Substitutions in a minibinder against a Marinimicrobia nucleotidyltransferase domain protein

The target was a nucleotidyltransferase domain-containing protein from a Marinimicrobia bacterium. Its site consisted largely of loops, with contributions from helices and a strand.

Target sequence: MSSKLPAMKHSYTQYPLQEIFGAPSHIAILRVLNQLVAGVSGRELARRASINSRTCRLALNRLEQLNIIENLGSGKTKAFILNRKNYFANSLITPIFLIENEYLNTVIKKCKIFFDQNCIWACIYGSVAKNMDTKNSDLDILVIIGSKKDDDLIQNKMGEFSSNILTEFGLSISPIIINLKQWDGDEKYQALKTNIYKDHIHLTGKRI

Starting binder, 65 residues: GHYIDEKQFDLMFESFREMSKEYMKYFSPEEQKEAFKEFYEEIVEAGEPGTLNEVIEFLKRKKGL

Predicted complex (target, then binder):
């Protein structure tokens, strides 16, 4: 009985990334292990990676078969660790998560530079500030201005800045620009104010 | 302390060094190994897996950085 030939096959030695990053669970597991010195159990790893136990177990089996991770356990105890002697660990996996860890901070730095000294207060709020954002979420930014001059500067430059952030980072800025008198006195901002005071990322100025 | 085999030591030590490689320039090779042994006894034997933050704070304390 003959088996079906695959429609397409890929050389592992030329294209190993399709196996190493073959599922989102691989990325989640490697992110966790890249940040740990000692090994952890599969159950603890599933919790830290926020994936279900079966998905985690299957991914661990695949990653262990690639020698990307090692099982340090003895007998029935399993303790999984990133195999940093593997060619890909220090040259691929660690740098990728270093870049990932710097992604939002890099955007924040560019936002700080753009708004610096041109407003009373600016902050990121909404889902990004709450760590609840998706790939479809906007980058919500509150800007409190104190002068018409600052308002004009921001309005004139915001389009280009937003376009650059979208091009460079894939993030859509959704700004709310409010003058100080409206922020202080207009009750329609009370729900927004309550939400922002609870969770925000500071950009520049002083919280008011 | 508890005996760990050479493979376990090597893999954990490599993780310790790579996670904090920008700090390793302040340590000689012997100091790196001694720092890891101390970290292992203080953190890992206590049941913690040794996070990046724990490694960095430990090394800063050791060198007064």
């Amino acid at each position: 009985m003959s088996s079906k030939l695959p429609a397409m096959k890929h050389s592992y030695t030329q294209y190993p990334l399709q196996e190493i990053f073959g599922a989102p669970s691989h990325i989640a597991i490697l992110r966790v292990l890249n940040q740990l010195v000692a090994g952890v159990s599969g159950r603890e790893l599933a919790r830290r990676a926020s994936i279900n136990s079966r998905t985690c177990r299957l991914a661990l089996n695949r990653l262990e078969q690639l020698n990307i991770i090692e099982n340090l356990g003895s007998g029935k105890t399993k303790a999984f660790i990133l195999n940093r002697k593997n060619y890909f660990a220090n040259s691929l996996i660690t740098p990728i998560f270093l870049i990932e860890n710097e992604y939002l901070n890099t955007v924040i730095k560019k936002c700080k530079i753009f708004f610096d000294q041109n407003c009373i207060w600016a902050c990121i709020y909404g889902s990004v500030a709450k760590n609840m954002d998706t790939k479809n979420s906007d980058l919500d930014i509150l800007v409190i201005i104190g002068s018409k001059k600052d308002d004009d500067l921001i309005q004139n430059k915001m389009g280009e800045f937003s376009s650059n952030i979208l091009t460079e980072f894939g993030l859509s800025i959704s700004p709310i620009i409010i003058n100080l008198k409206q922020w202080d006195g207009d009750e329609k901002y009370q729900a927004l104010k309550t939400n922002i005071y609870k969770d925000h990322i500071h950009l520049t100025g002083k919280r008011i | 302390g508890h005996y760990i085999d050479e493979k376990q030591f090597d893999l954990m030590f490599e993780s310790f060094r790579e996670m904090s490689k920008e700090y390793m320039k302040y340590f000689s090779p012997e100091e790196q190994k001694e720092a890891f042994k101390e970290f292992y006894e203080e953190i890992v034997e206590a049941g913690e897996p040794g996070t990046l933050n724990e490694v960095i704070e430990f090394l800063k304390r050791k060198k007064g950085l």

At the start, the binder's first helix lay against target Glu70, Leu72, Ile81, Arg84 and Lys85, while binder Pro49 and Gly50 made backbone hydrogen bonds to the target loop carrying Val37 and Ala38. Each design was built on the best so far, the baseline. All structures and outcomes here are model predictions, not experimental results.

The first design changed binder Met12 to Arg, Phe16 to Leu and Pro49 to Ser, and the predicted verdict was a large loss. All three original residues had touched the target's Leu36 to Ala38 loop, two from the first helix and one from a loop. The variant could not be placed reliably, so disruption of that nonpolar patch is only an inference.

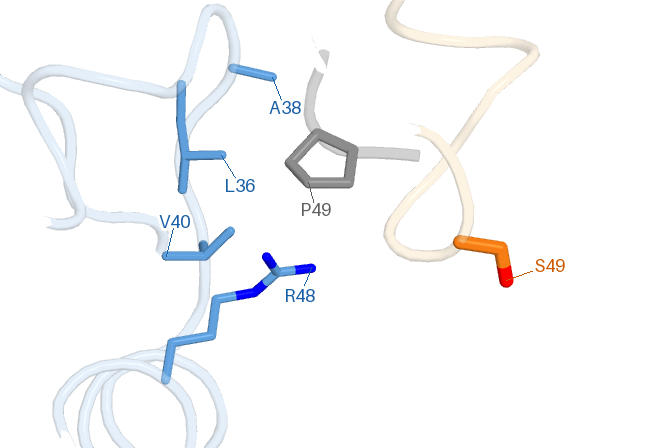
Pro49 to Ser, overlaid on the earlier pose, with the old side chain gray, the new one orange, and target Leu36, Ala38, Val40 and Arg48 blue. These views use one predicted model apiece and draw its polar contacts as dashes; the description keeps to bonds found in a majority of the models.

With Leu11 to Tyr, Glu14 to Gln and Glu18 to Thr, all in the first helix, predicted binding was on par with the baseline. Tyrosine kept the leucine's contacts and added target Leu72, which binder Gln8 stopped packing against. Gln14 and Thr18 both stayed against target Arg84, though the shorter threonine lost target Asn90. The exchanges apparently balanced, and none was kept.

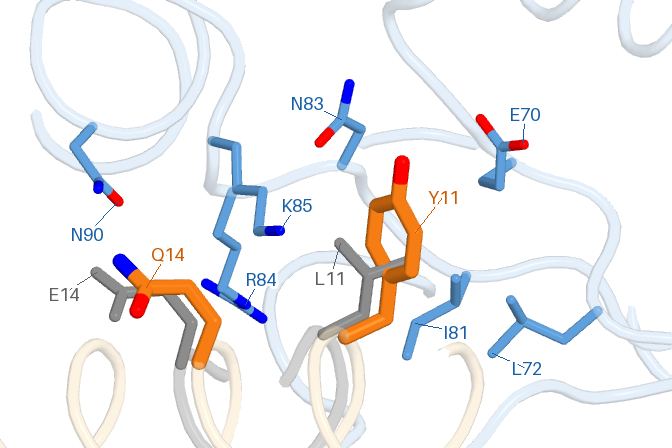
Leu11 to Tyr and Glu14 to Gln, with target Glu70, Leu72, Ile81 and Arg84.

After Glu18 to Ala and Phe39 to His, the binder was expected to bind far more loosely. Glu18 had rested on target Arg84 and Asn90, and Phe39, in the second helix, on target Val37. No dependable pose emerged. Since position 18 had just tolerated threonine, I would suspect the more polar histidine, although it was not tested alone.

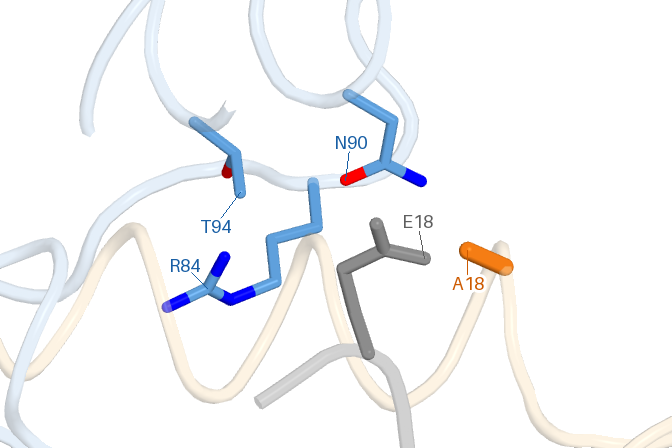
Glu18 to Ala, overlaid on the earlier pose beside target Arg84, Asn90 and Thr94.

Following Glu18 to Asp and Leu52 to Met, the target was predicted to be bound about as well as before. Asp18 traded target Asn90 for a salt bridge to Arg84 and a hydrogen bond to Thr94. Met52, in the third helix, kept the backbone bond to target Gln35 and also packed against it, while binder Met19 lost that contact. The starting design remained the baseline.

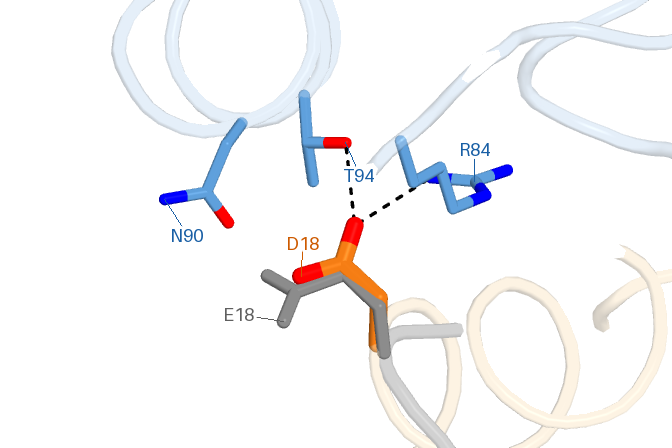
Glu18 to Asp, with target Arg84, Asn90 and Thr94.

Ile4 to Leu, Glu14 to Asp and Thr51 to Asp together made a better predicted binder, and all three were carried forward. Asp14 stayed against target Arg84 and gained a salt bridge to Lys85, perhaps because the shorter side chain positioned its carboxylate better. That is the likeliest explanation, since the loop residues at 4 and 51 had little or no contact before or after. Binder Leu52 meanwhile lost its backbone bond to target Gln35.

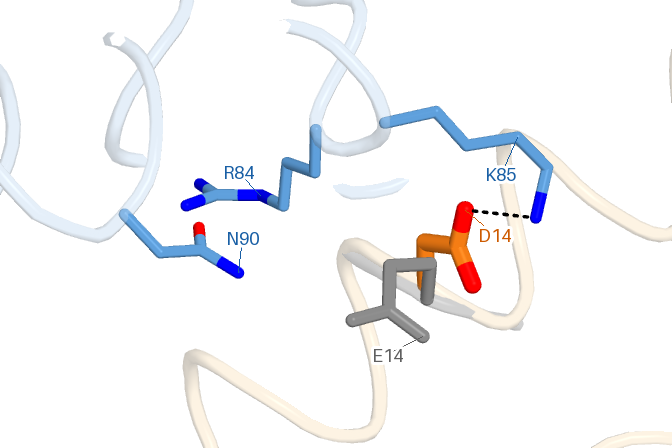
Glu14 to Asp, with target Arg84, Lys85 and Asn90.

For Met12 to Thr with Ala46 to Lys, computed binding was higher, and this became the baseline. The compact threonine still touched target Val37 and Ala38, whereas position 46, in the second helix, had no lasting contact in either form. Binder Ser15 gained a hydrogen bond to the backbone of target Val37, and binder Lys7 settled against target Glu70 and Leu72. Binder Gln8, Phe16 and Pro49 each gave up an interaction, so the benefit may have come from general repacking.

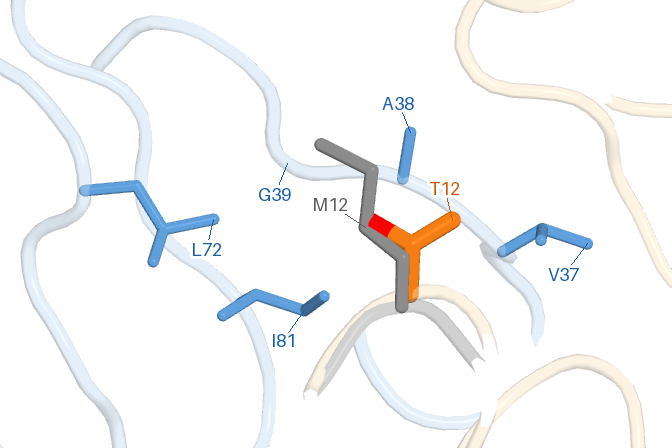
Met12 to Thr, with target Val37, Ala38, Gly39, Leu72 and Ile81.

Arg17 to Lys with Val44 to Met returned a predicted gain, and both were kept. Position 17, in the first helix, never held the target steadily, and Met44, in the second, lost the valine's contact with target Ala38. Binder Ser15 exchanged its bond to target Val37 for packing against Arg84. These contacts do not explain the improvement.

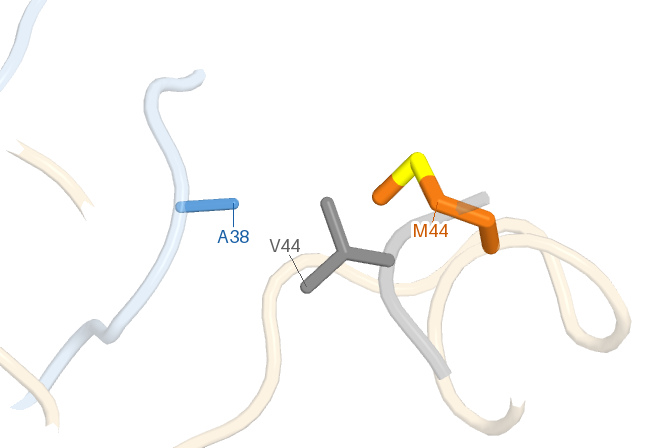
Val44 to Met, with target Ala38.

With Thr12 to Arg and Asp14 to Trp, modelled binding was far worse than the baseline's. Arg12 left target Val37 and reached Leu72, keeping Ala38. Trp14 hydrogen bonded to the backbone of target Arg84 but gave up the salt bridge to Lys85. Both designs with arginine at 12 had now fared badly, suggesting that a long cation suits this nonpolar spot poorly, though the lost acid could matter as much.

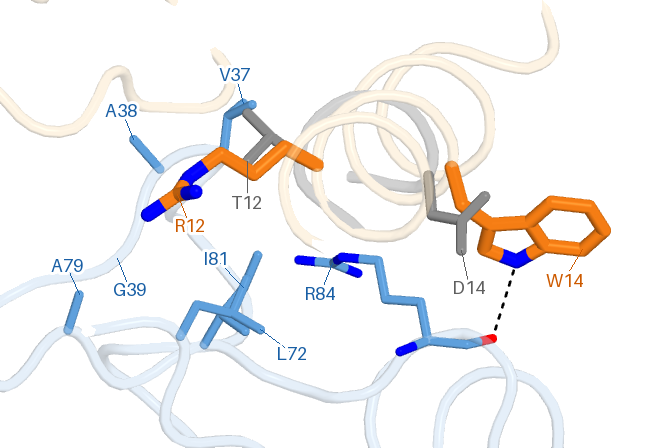
Thr12 to Arg and Asp14 to Trp, with target Val37, Ala38, Leu72 and Arg84.

After Glu48 to Thr and Leu52 to Asn, the binder was expected to bind as before, and the baseline stood. Threonine removed a salt bridge from the binder's loop to target Arg48, apparently at little cost. The bond from position 52 to target Gln35, present again in the baseline, survived with asparagine, as one might expect of a bond between backbone atoms.

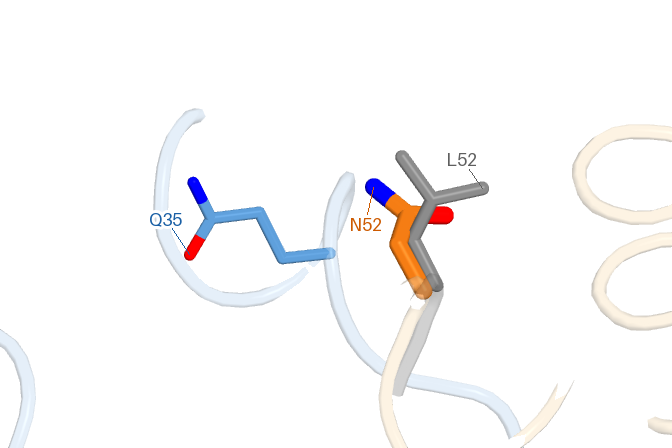
Leu52 to Asn, with target Gln35.

Following Lys7 to Tyr and Leu11 to Met in the first helix, the target was predicted to be bound less well. Tyr7 still touched target Leu72 but could not replace the lysine's salt bridge to Glu70. Met11 picked up target Leu72, Asn83 and Lys85 while losing Ile81. The wider packing seemingly did not repay the lost charge pair or the lost isoleucine contact.

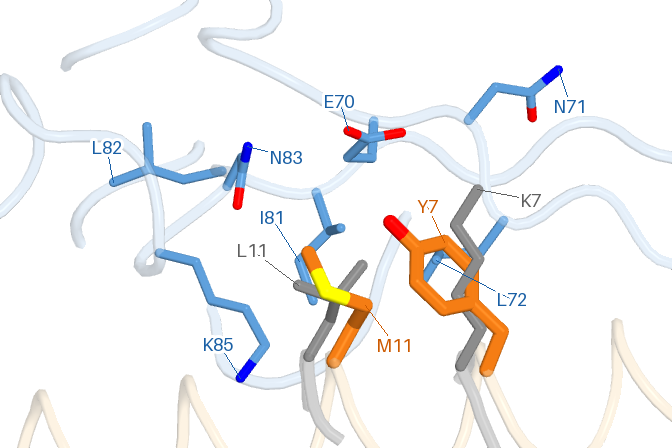
Lys7 to Tyr and Leu11 to Met, with target Glu70, Leu72, Ile81, Asn83 and Lys85.

Relative to the baseline, His2 to Phe and Val55 to Phe made a better predicted binder, and both were carried forward. His2, in the N-terminal loop, had no stable partner, but Phe2 lay against target Leu72, Gly73, Thr77 and Ala79, a plausible bed for a nonpolar ring. Phe55, in the third helix, lost even the valine's glancing contact with target Val37, so Phe2 is the likelier contributor.

The pose also shifted. Binder Lys7 left target Glu70 and Leu72 for Lys85, binder Asp5 formed a salt bridge with that same lysine, and binder Leu4 came against target Ile81. The first helix now had a different set of neighbours.

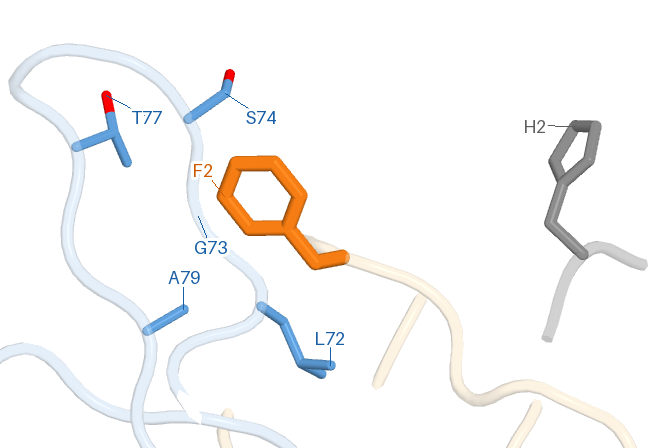
His2 to Phe, with the old binder overlaid on the new pose beside target Leu72, Gly73, Thr77 and Ala79.

For Phe2 to Trp, Tyr3 to His and Met19 to Leu, computed binding was lower. The larger ring at 2 found no new partners, and position 3 only grazed target Leu72 either way. In the first helix, Leu19 kept target Thr94 and Leu98 but lost Asn34, and binder Glu18 came off target Leu98. Branched leucine may lack methionine's reach, though the loop substitutions could share the blame.

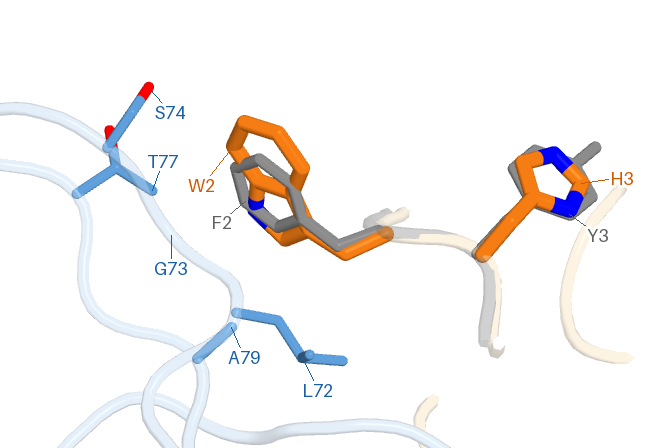
Phe2 to Trp and Tyr3 to His, with target Leu72, Gly73, Thr77 and Ala79.

Gln8 to Arg with Leu11 to Arg came out as a predicted loss. Gln8 had packed against target Ile81 and Arg84 and hydrogen bonded to the backbone of Leu82 and Arg84. Arg8 gave that up for a salt bridge to target Glu70, bringing its positive charge close to target Lys85. Arg11 kept the leucine's contacts and added bonds to the target backbone, but binder Thr12 lost target Arg84 and binder Leu4 lost target Ile81. Position 8 looks the more costly change.

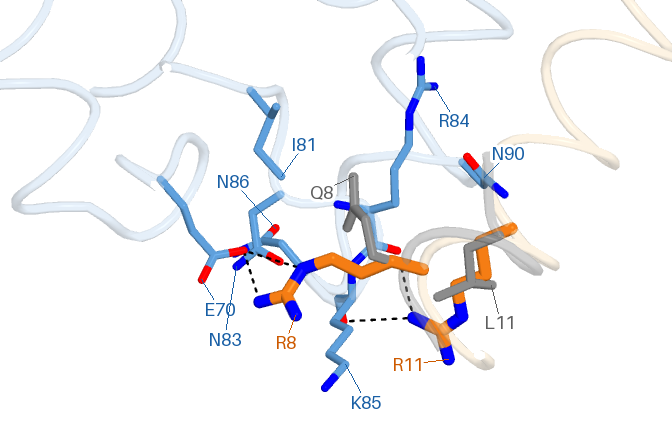
Gln8 to Arg and Leu11 to Arg, with target Glu70, Ile81, Arg84 and Lys85.

With Ser15 to Glu and Phe16 to Tyr, predicted binding fell far below the baseline's. From the first helix, Ser15 had hydrogen bonded to target Arg84 and Thr94, and Phe16 had covered target Gln35, Leu36 and Val37. The variant gave no trustworthy pose. Glutamate may have been too large for the serine's place, or the tyrosine hydroxyl hard to bury.

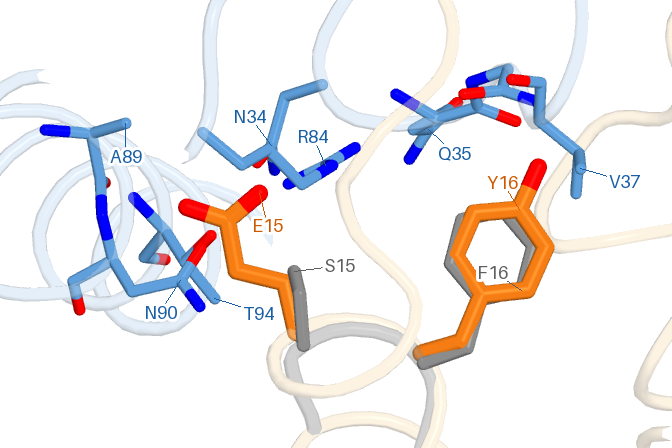
Ser15 to Glu and Phe16 to Tyr, overlaid on the earlier pose beside target Gln35, Leu36, Val37, Arg84 and Thr94.

After Asp5 to Ile and Phe36 to Leu, the binder was expected to bind much more loosely. Ile5, in the N-terminal loop, lost the salt bridge to target Lys85 and met Val37 instead, while binder Phe2 came away from target Leu72, Gly73 and Thr77. In the second helix, binder Leu36 only brushed target Val37, where phenylalanine had packed. The aspartate may have helped hold the loop, and with it Phe2, in place.

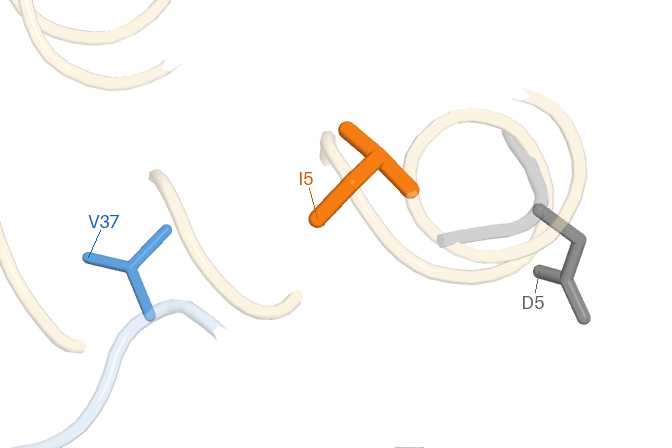
Asp5 to Ile, with the old binder overlaid on the new pose beside target Val37.

The best design was therefore the one that introduced Phe2 and Phe55, on top of Leu4, Thr12, Asp14, Lys17, Met44, Lys46 and Asp51. It was predicted to bind far better than the start, with a confidently modelled interface.

Final binder: GFYLDEKQFDLTFDSFKEMSKEYMKYFSPEEQKEAFKEFYEEIMEKGEPGDLNEFIEFLKRKKGL

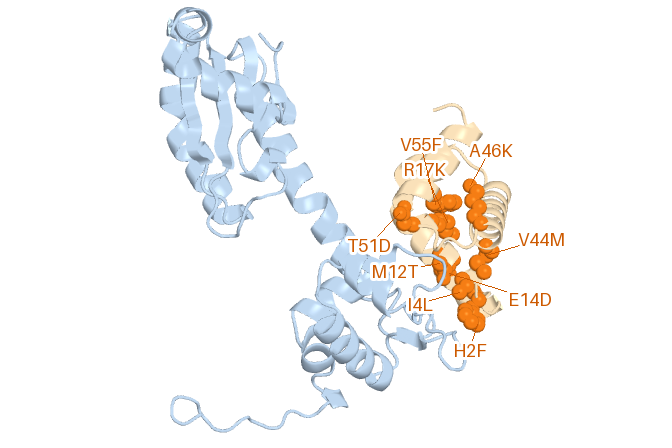
The final complex, with the target pale blue, the binder pale orange, and side chains that differ from the start as orange spheres.

For this target, the predictions favor phenylalanine at binder position 2 against the target's Leu72 patch, an aliphatic residue at 4 on target Ile81, and an acid near target Lys85, finally supplied by Asp5. Around target Arg84 they favor neutral hydrogen bonding side chains, the binder's Gln8, Thr12 and Ser15, with Leu11 alongside and Met19 reaching target Asn34 and Leu98. They also favor a hydrophobic surround for target Val37, from binder Phe16, Phe36, Tyr40 and Ile43, with backbone bonds to that stretch from binder positions 49, 50 and 52.

Binder positions 48 and 52 appeared tolerant of substitution. The predictions argue against arginine at 8 or 12, a larger charged residue at 15, removing the acid paired with target Lys85, and making the aromatics around target Val37 smaller or more polar. Because every design combined substitutions, each of these preferences remains an inference.